# Interface changes in an antibody Fv designed against ribonuclease VapC

The target was ribonuclease VapC: MSVVVLDTDVASALLRRRVSGVLSEALAESIPAITFVTVGELTKWTLVRRWGPRRLDNLKIFMASMLVLPYDQRVAAQWGELQAYAQLRGRPRPVNDSWIAACCLVRDLPLATFNTRDYLDFAEHEGLDLLATT

The starting Fv, numbered sequentially along each chain, was: VH: EVQLVQSGAEVKKPGSSVKVSCKASGGTFSVFKFSWVRQAPGQGLEWMGVIRPKYGNTDYAQKFQGRVTITADESTSTAYMELSSLRSEDTAVYYCARFGGHGSPQGLGYWGQGTLVTVSS VL: NFMLTQPHSVSESPGKTVTISCTRSSGNIGVRYVQWYQQRPGSAPTTVIYRYTERPSGVPDRFSGSIDSSSNSASLTISGLKTEDEADYYCQSTDNNWRGLVFGGGTKLTVL

This is the structural model for those sequences.
């Protein structure tokens, strides 16, 4: 089985048990991973929404079941390239989407997202692999 | 715009090796994946393996694992496929192809012209 | 791992419509995009459909692609057949590890 990286929206859907038939089948064939960015975004979410102990324990269990892709100097350099080239194309991209894409590109891993439109520019110009989401 | 030009036809003896080159032009080389696909006479397309040159990440079809080596040279924008321990059934046209080109990272948008490798005693 | 099964050959008259099927043996066809390639004798393949249904620039709109979840298949449809459409056609998807490719066995289209 091979690794598939989830963006924050897909990871959130899995945490909340929002099962997608086609996507659920795809993830069953793969090892799901999240990035350090998604860890941060989920952490922010729990604090902003003031989650209780039961929901925090569920998140801890969910996170323990996931591969978490760290940043490092290669990821940071890749992020800088993504940001610069997108800006030079006149299509600047969000910082966090760029971190997620950089984590994928450095490791040559595909990204699962509900919003392929948000990542198409990276796919077209930097070779980011996107899963089908029909 | 994007063009893939492969090395010329080769005739090889069984047990030897062949290394086919694929020079890319008209686009960014290192960030896109390049795949090697072969086609025996009168047969279908058969995937052999893939490389992403920027980080050197490779994957090979199980059938060719141990006999195929795919490499890339960023300085010359050239991908290579080396197939060892050649047999007569390895006689085929070998294509290099680059992923993308239509907003589809899972498809091969650009193809080289093919390299005929003939293995005969 | 899975296979993509295509009919070995199809034939039809100029002006008519042909449909070439591509059936996935296991797993869901809707998870991994299907591409279609046309290959004329002596030439490299070229893309006629990508991402199930999309046409590259320069491909006539008489080429169309579709997907059917109930039969777990994708299809290439060519309407208004011309003699120049005579070629081999291959479907392709991504393998179970998301990094490799699976090709259908190919379909020889004859236009009589």
């Amino acid at each position: 089985m091979s690794v598939v990286v989830l963006d924050t929206d897909v990871a959130s859907a899995l945490l909340r048990r929002r099962v997608s038939g086609v996507l659920s089948e795809a993830l069953a064939e793969s090892i799901p991973a999240i990035t350090f960015v998604t860890v941060g975004e989920l952490t922010k979410w729990t604090l902003v929404r003031r989650w209780g102990p039961r929901r925090l324990d569920n998140l801890k269990i969910f996170m323990a079941s996931m591969l978490v892709l760290p940043y490092d100097q290669r990821v940071a350099a890749q992020w800088g390239e993504l940001q610069a080239y997108a800006q030079l194309r006149g299509r600047p991209r969000p910082v966090n989407d760029s971190w997620i894409a950089a984590c994928c590109l450095v490791r040559d891993l595909p990204l699962a997202t509900f919003n392929t439109r948000d990542y198409l520019d990276f796919a077209e110009h930097e070779g980011l692999d996107l899963l089908a989401t029909t | 715009e994007v063009q893939l030009v492969q090395s010329g036809a080769e005739v090889k003896k069984p047990g030897s090796s062949v290394k086919v080159s694929c020079k890319a032009s008209g686009g960014t080389f290192s960030v896109f994946k390049f795949s090697w696909v072969r086609q025996a006479p009168g047969q279908g397309l058969e995937w052999m393996g893939v490389i992403r040159p920027k980080y050197g990440n490779t994957d090979y079809a199980q059938k060719f694992q141990g006999r195929v080596t795919i490499t890339a040279d960023e300085s010359t924008s050239t991908a290579y496929m080396e197939l060892s321990s050649l047999r007569s059934e390895d006689t085929a046209v070998y294509y290099c192809a680059r992923f993308g080109g239509h907003g589809s990272p899972q498809g091969l948008g650009y193809w080289g012209q093919g390299t005929l490798v003939t293995v005969s005693s | 791992n899975f296979m993509l099964t295509q009919p070995h050959s199809v034939s039809e008259s100029p002006g008519k419509t042909v449909t070439i099927s591509c059936t996935r043996s296991s797993g869901n066809i809707g998870v991994r995009y299907v591409q279609w390639y046309q290959q004329r004798p002596g030439s490299a393949p070229t893309t006629v459909i990508y991402r199930y249904t999309e046409r590259p620039s320069g491909v006539p709109d008489r080429f169309s692609g579709s997907i059917d979840s109930s039969s777990n298949s994708a299809s290439l449809t060519i309407s208004g057949l011309k003699t120049e459409d005579e070629a081999d056609y291959y479907c392709q998807s991504t393998d179970n590890n998301w990094r490799g490719l699976v090709f259908g066995g190919g379909t020889k289209l004859t236009v009589l």

Every structure and binding effect described here was predicted by computation, and none was measured.

## CDR-H2, CDR-L3 and their neighbouring loops

The VH R52L/VL N97F mutant looked like a large step backward in predicted binding from the starting design, which served as the template. There, VH Arg52 had formed salt bridges with target Asp108 and Asp129 and a hydrogen bond to the target Gly127 backbone, while the VL Asn97 backbone bonded to target Ser2. The mutant could not be placed reliably on the target. Leucine can replace none of arginine's polar bonds, a plausible cause, although the swaps were not separated.

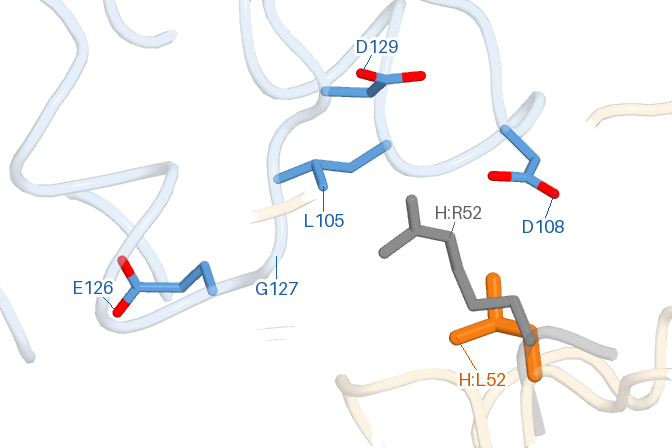
VH R52L, with the old side chain in gray, the new one in orange, and target residues including Asp108, Gly127 and Asp129 in blue. These views use one predicted model apiece and draw its polar contacts as dashes; the discussion ignores those that don't recur across predictions.

For VL R32P/W98Q, the computed verdict was worsened binding. VL Pro32 gave up the arginine's salt bridge to target Glu29, and VL Gln98 only grazed a nonpolar patch (target Val4, Pro110 and Leu131) on which the tryptophan had rested. Either loss, or proline's constraint on the backbone, may have contributed.

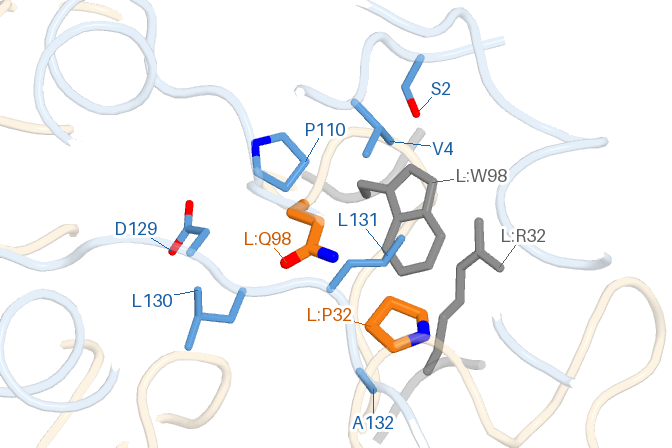
VL R32P/W98Q near target Val4, Pro110, Leu131 and Ala132.

The VH F32L/VL Y52F mutant seemed, in prediction, to bind about as strongly as the template, which was kept. VH Leu32 lay against target His125 and Glu126, the same stretch that the phenylalanine had covered, while VL residue 52 shifted from target Thr134 to Ala132. Both swaps apparently traded one contact for a comparable one.

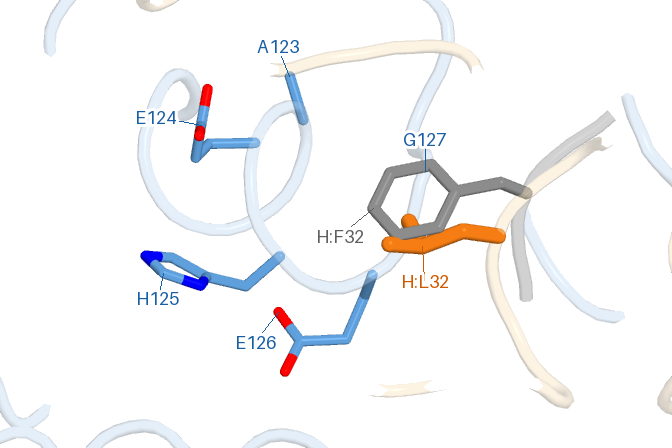
VH F32L beside target Ala123 to Gly127.

Our model estimated that VH N57G/VL W98H left binding essentially unchanged, and the swaps were not retained. VH Gly57 lost the asparagine's contact with target Asp108, and VL His98 left the tryptophan's nonpolar patch. New hydrogen bonds, from VH Gln106 to target Asp129 and between the backbones of VL Val31 and target Ala132, may have compensated.

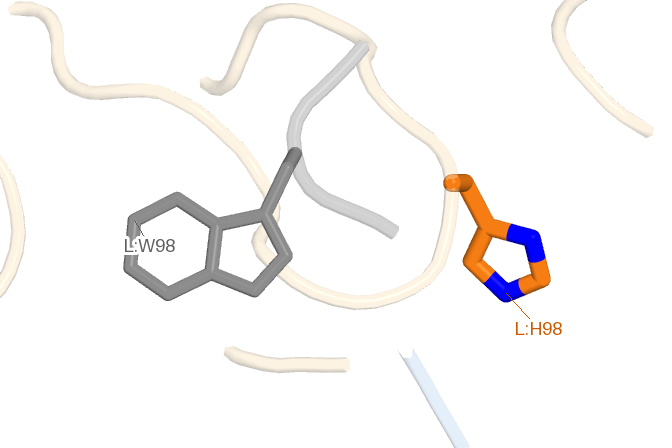
VL W98H, with the old binder laid onto the new pose and no target residue close enough to draw.

VH R52N/VH P105I/VL R99K looked like a step backward in modelled binding. Both arginines had formed salt bridges with target Asp108, which VH Asn52 merely brushed and VL Lys99 did not steadily engage. VH Ile105 kept the proline's contact with target Asp129 and added Ala123, but the extra packing apparently could not offset the lost charge pairs.

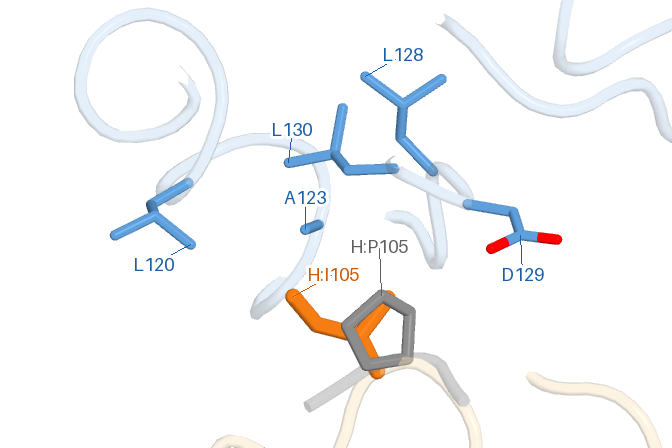
VH P105I near target Ala123, Leu128 and Asp129.

## CDR-H1 and CDR-L1

The predicted verdict on VH V31P/P105G was improved binding, and this mutant became the template. VH Pro31 rested on target Glu126 as the valine had. VH Gly105 touched target Asp129 more lightly than the proline, and VL Tyr33 gained a contact with target Leu131. These small changes did not clearly explain the gain; a stiffer CDR-H1 or a more flexible CDR-H3 may have helped.

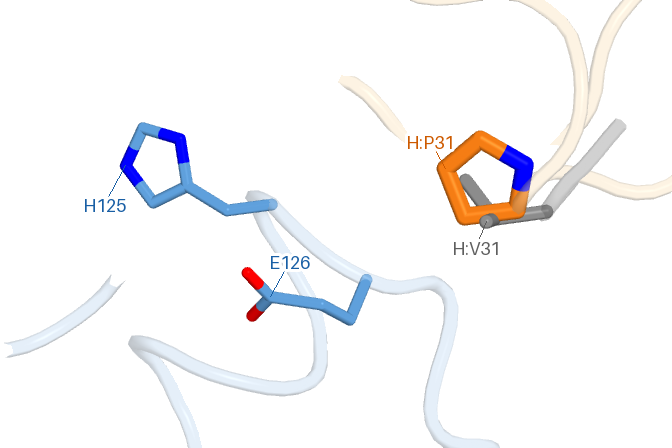
VH V31P beside target His125 and Glu126.

The VH F32H/K54Y mutant was predicted to bind far less strongly than the new template. VH Phe32 had covered target Glu124, His125 and Gly127, and VH Lys54 had paired with target Glu81. No dependable structure emerged for the mutant, so the lost positive charge and the more polar ring at VH position 32 both remained possible causes.

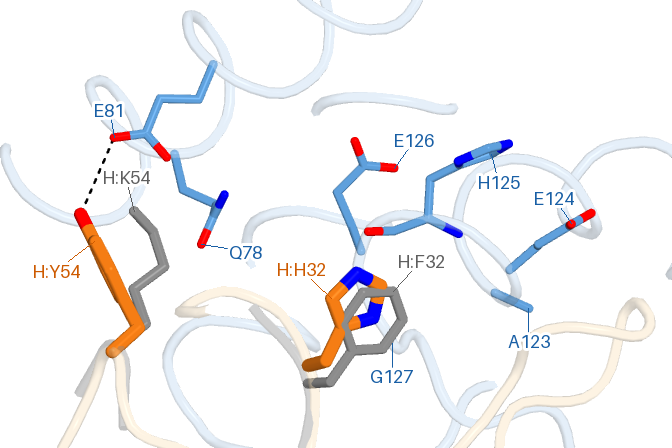
VH F32H/K54Y with target Gln78, Glu81 and Ala123 to Gly127.

By our model's estimate, VH P31A/VL N28D/VL R99S diminished binding. VL Asn28 had hydrogen-bonded to target Glu25, whereas aspartate set a negative charge beside that carboxylate, probably repelling it. VH Ala31 also made less contact with target Glu126, and VL Ser99 lost what had become a marginal contact with target Asp108.

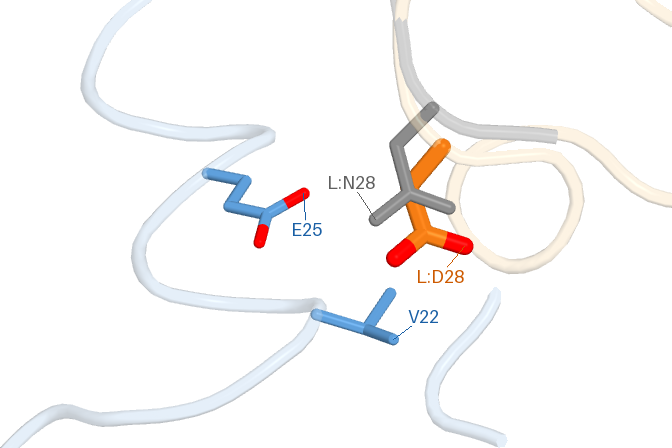
VL N28D beside target Val22 and Glu25.

VL R32Y/Y33F looked neutral for predicted binding and was not carried forward. VL Tyr32 lost the salt bridge to target Glu29, while VL Phe33 extended the tyrosine's packing on target Leu131 and Ala132 to Leu130. The bridge was therefore either dispensable or balanced by gains elsewhere.

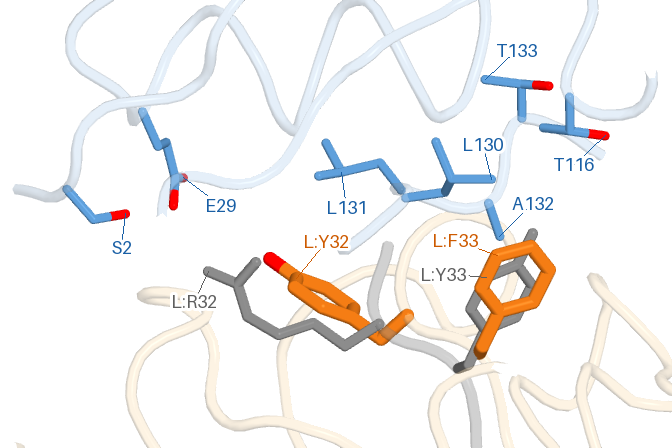
VL R32Y/Y33F near target Glu29 and Leu130 to Ala132.

For VH F32Y/Q106E, computed binding held steady, and the template stayed. VH Tyr32 remained on target His125 and added a hydrogen bond to the target Glu124 backbone, whereas VH Glu106 lost the glutamine's bond to the target Leu130 backbone. The two effects may have cancelled, or both may have been small.

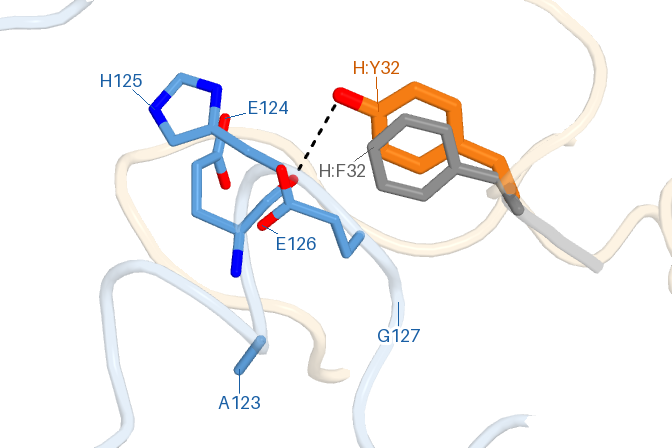
VH F32Y against target Glu124, His125 and their neighbours.

## The loops around target Asp129

The VH K33R/F99Q mutant appeared, in the calculations, to bind more strongly than the template and replaced it. VH Lys33 had paired with target Asp129 alone, but VH Arg33 bridged both Asp108 and Asp129, as its broad guanidinium group allows. VH residue 99 had no stable target contact before or after. The added bridge was the likelier explanation, though an indirect effect of the glutamine could not be excluded.

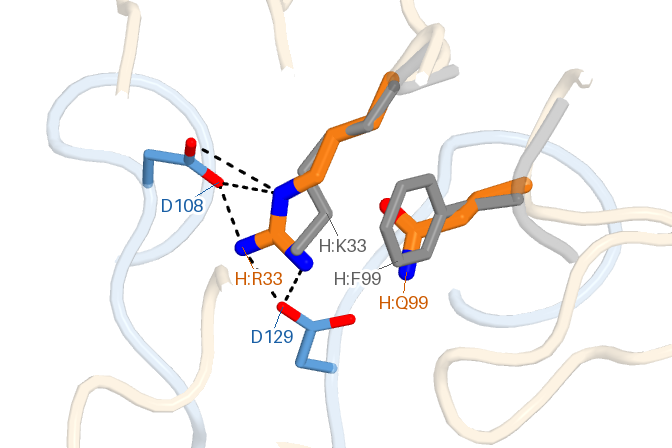
VH K33R/F99Q with target Asp108 and Asp129.

Our model estimated that VH H102S/VH Q106N/VL W98H boosted binding, and all three swaps entered the template. The shorter VH Asn106 kept the bond to the target Leu130 backbone and added one to Asp129. VH Ser102 lightly met target Glu124, where the histidine had no lasting contact, and VL His98 exchanged the nonpolar patch for a glancing contact with target Ser2. Meanwhile, VL Arg32 gained a salt bridge to target Asp129 and packing on Leu131. The richer network around that aspartate plausibly helped, but no single swap could be credited.

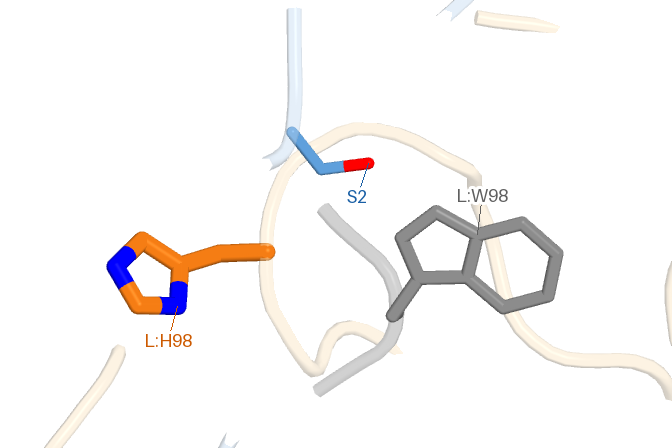
VL W98H near target Ser2, with the old binder laid onto the new pose.

## CDR-H2 and the surface around target Asp108

VH N57R/G101E looked like a setback for predicted binding. VH Asn57 had rested on target Asp108; the longer arginine reached the target Val106 backbone and Arg107 but came close to the positive charge of target Arg74. VH Glu101, like the glycine, only skimmed target Glu124, and VH Asn106 lost its bond to target Asp129. Charge repulsion may have outweighed the new contacts.

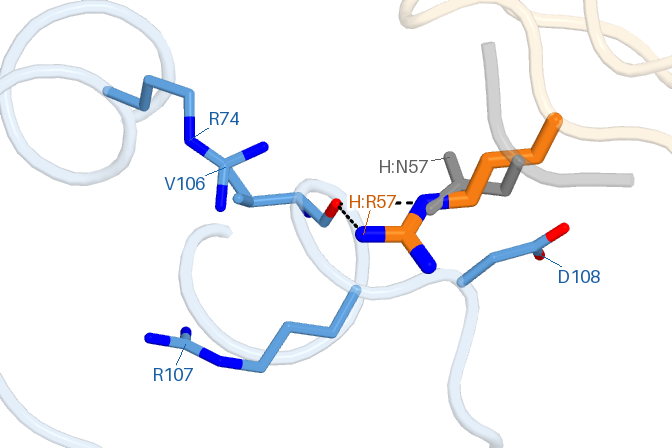
VH N57R among target Arg74, Val106, Arg107 and Asp108.

The computed verdict on VH K54L/Y55T was greatly worsened binding. VH Leu54 could not keep the salt bridge to target Glu81. VH Thr55 found a hydrogen bond to target Asp108 but gave up the tyrosine's bond to target Gln78 and its packing on Leu105 and Val106. This surface seemed to need the charge, the ring, or both.

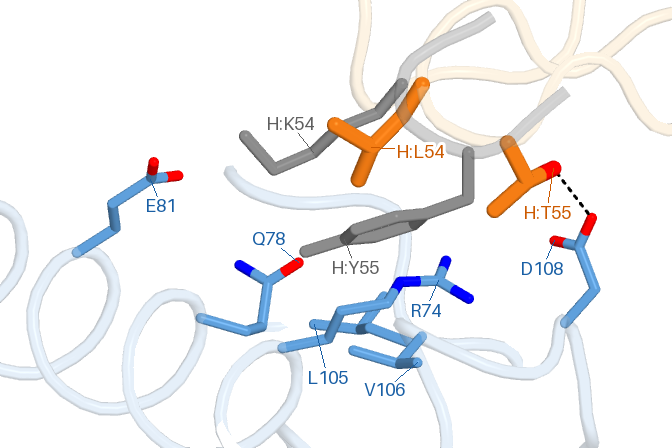
VH K54L/Y55T near target Gln78, Glu81, Leu105, Val106 and Asp108.

The VH R52E/VH N57D/VL G27F mutant was expected to bind far less strongly than the template. VH Glu52 lost the arginine's bonds to target Asp108 and Gly127, and VH Asp57 placed a like charge next to Asp108. VL Phe27 packed against target Glu29, which the glycine had scarcely reached, but this apparently did little against two acids facing an acidic site.

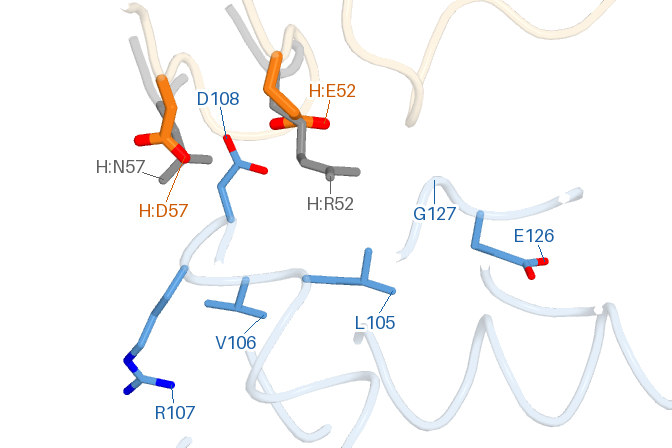
VH R52E/N57D near target Leu105 to Asp108 and Gly127.

Our model estimated that VH R52K/N106K sharply diminished binding. Despite retaining the positive charge, VH Lys52 bonded to the target Leu105 backbone instead of Asp108 and Gly127. VH Lys106 lost the asparagine's hydrogen bonds to target Asp129 and Leu130. The result suggested that hydrogen-bond geometry mattered here as well as charge.

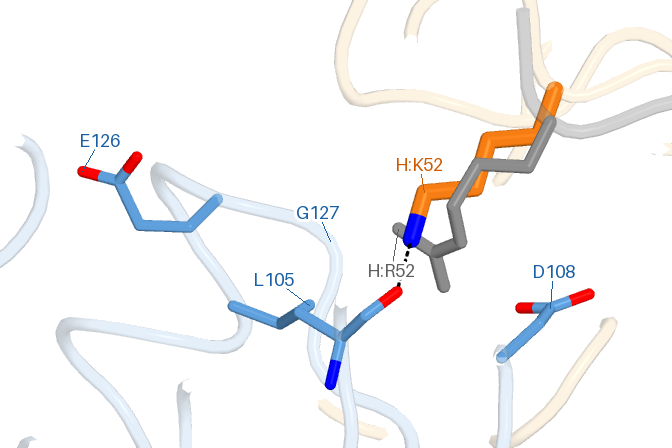
VH R52K with target Leu105, Asp108, Glu126 and Gly127.

## The interface as a whole

The best design carried VH V31P/K33R/F99Q/H102S/P105G/Q106N and VL W98H. Its interface was modelled with confidence, and its predicted binding was far better than that of the starting Fv.

Its sequence was: VH: EVQLVQSGAEVKKPGSSVKVSCKASGGTFSPFRFSWVRQAPGQGLEWMGVIRPKYGNTDYAQKFQGRVTITADESTSTAYMELSSLRSEDTAVYYCARQGGSGSGNGLGYWGQGTLVTVSS VL: NFMLTQPHSVSESPGKTVTISCTRSSGNIGVRYVQWYQQRPGSAPTTVIYRYTERPSGVPDRFSGSIDSSSNSASLTISGLKTEDEADYYCQSTDNNHRGLVFGGGTKLTVL

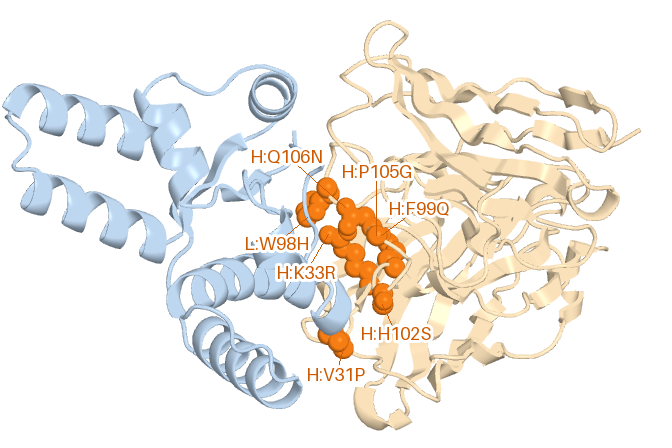
The final complex, with the target in pale blue, the binder in pale orange and side chains that differ from the start as orange spheres.

The predictions favored a binder organized around target Asp108 and Asp129, with arginines at VH 33, VH 52 and VL 32 and a short amide at VH 106 that also reached the target Leu130 backbone. Beside this centre, they favored VH Lys54 facing target Glu81, VH Tyr55 on target Leu105 and Val106, and VH Pro31 together with VH Gly105. VH position 32 tolerated leucine or tyrosine, and VL position 98 did not require tryptophan.

Because every mutant combined swaps, these preferences remained inferences. The predictions disfavored every mutant that replaced VH Arg52, even with lysine, and both that replaced VH Lys54. They also argued against acids beside target Asp108 or Glu25, and against a long cation at VH 57 near target Arg74.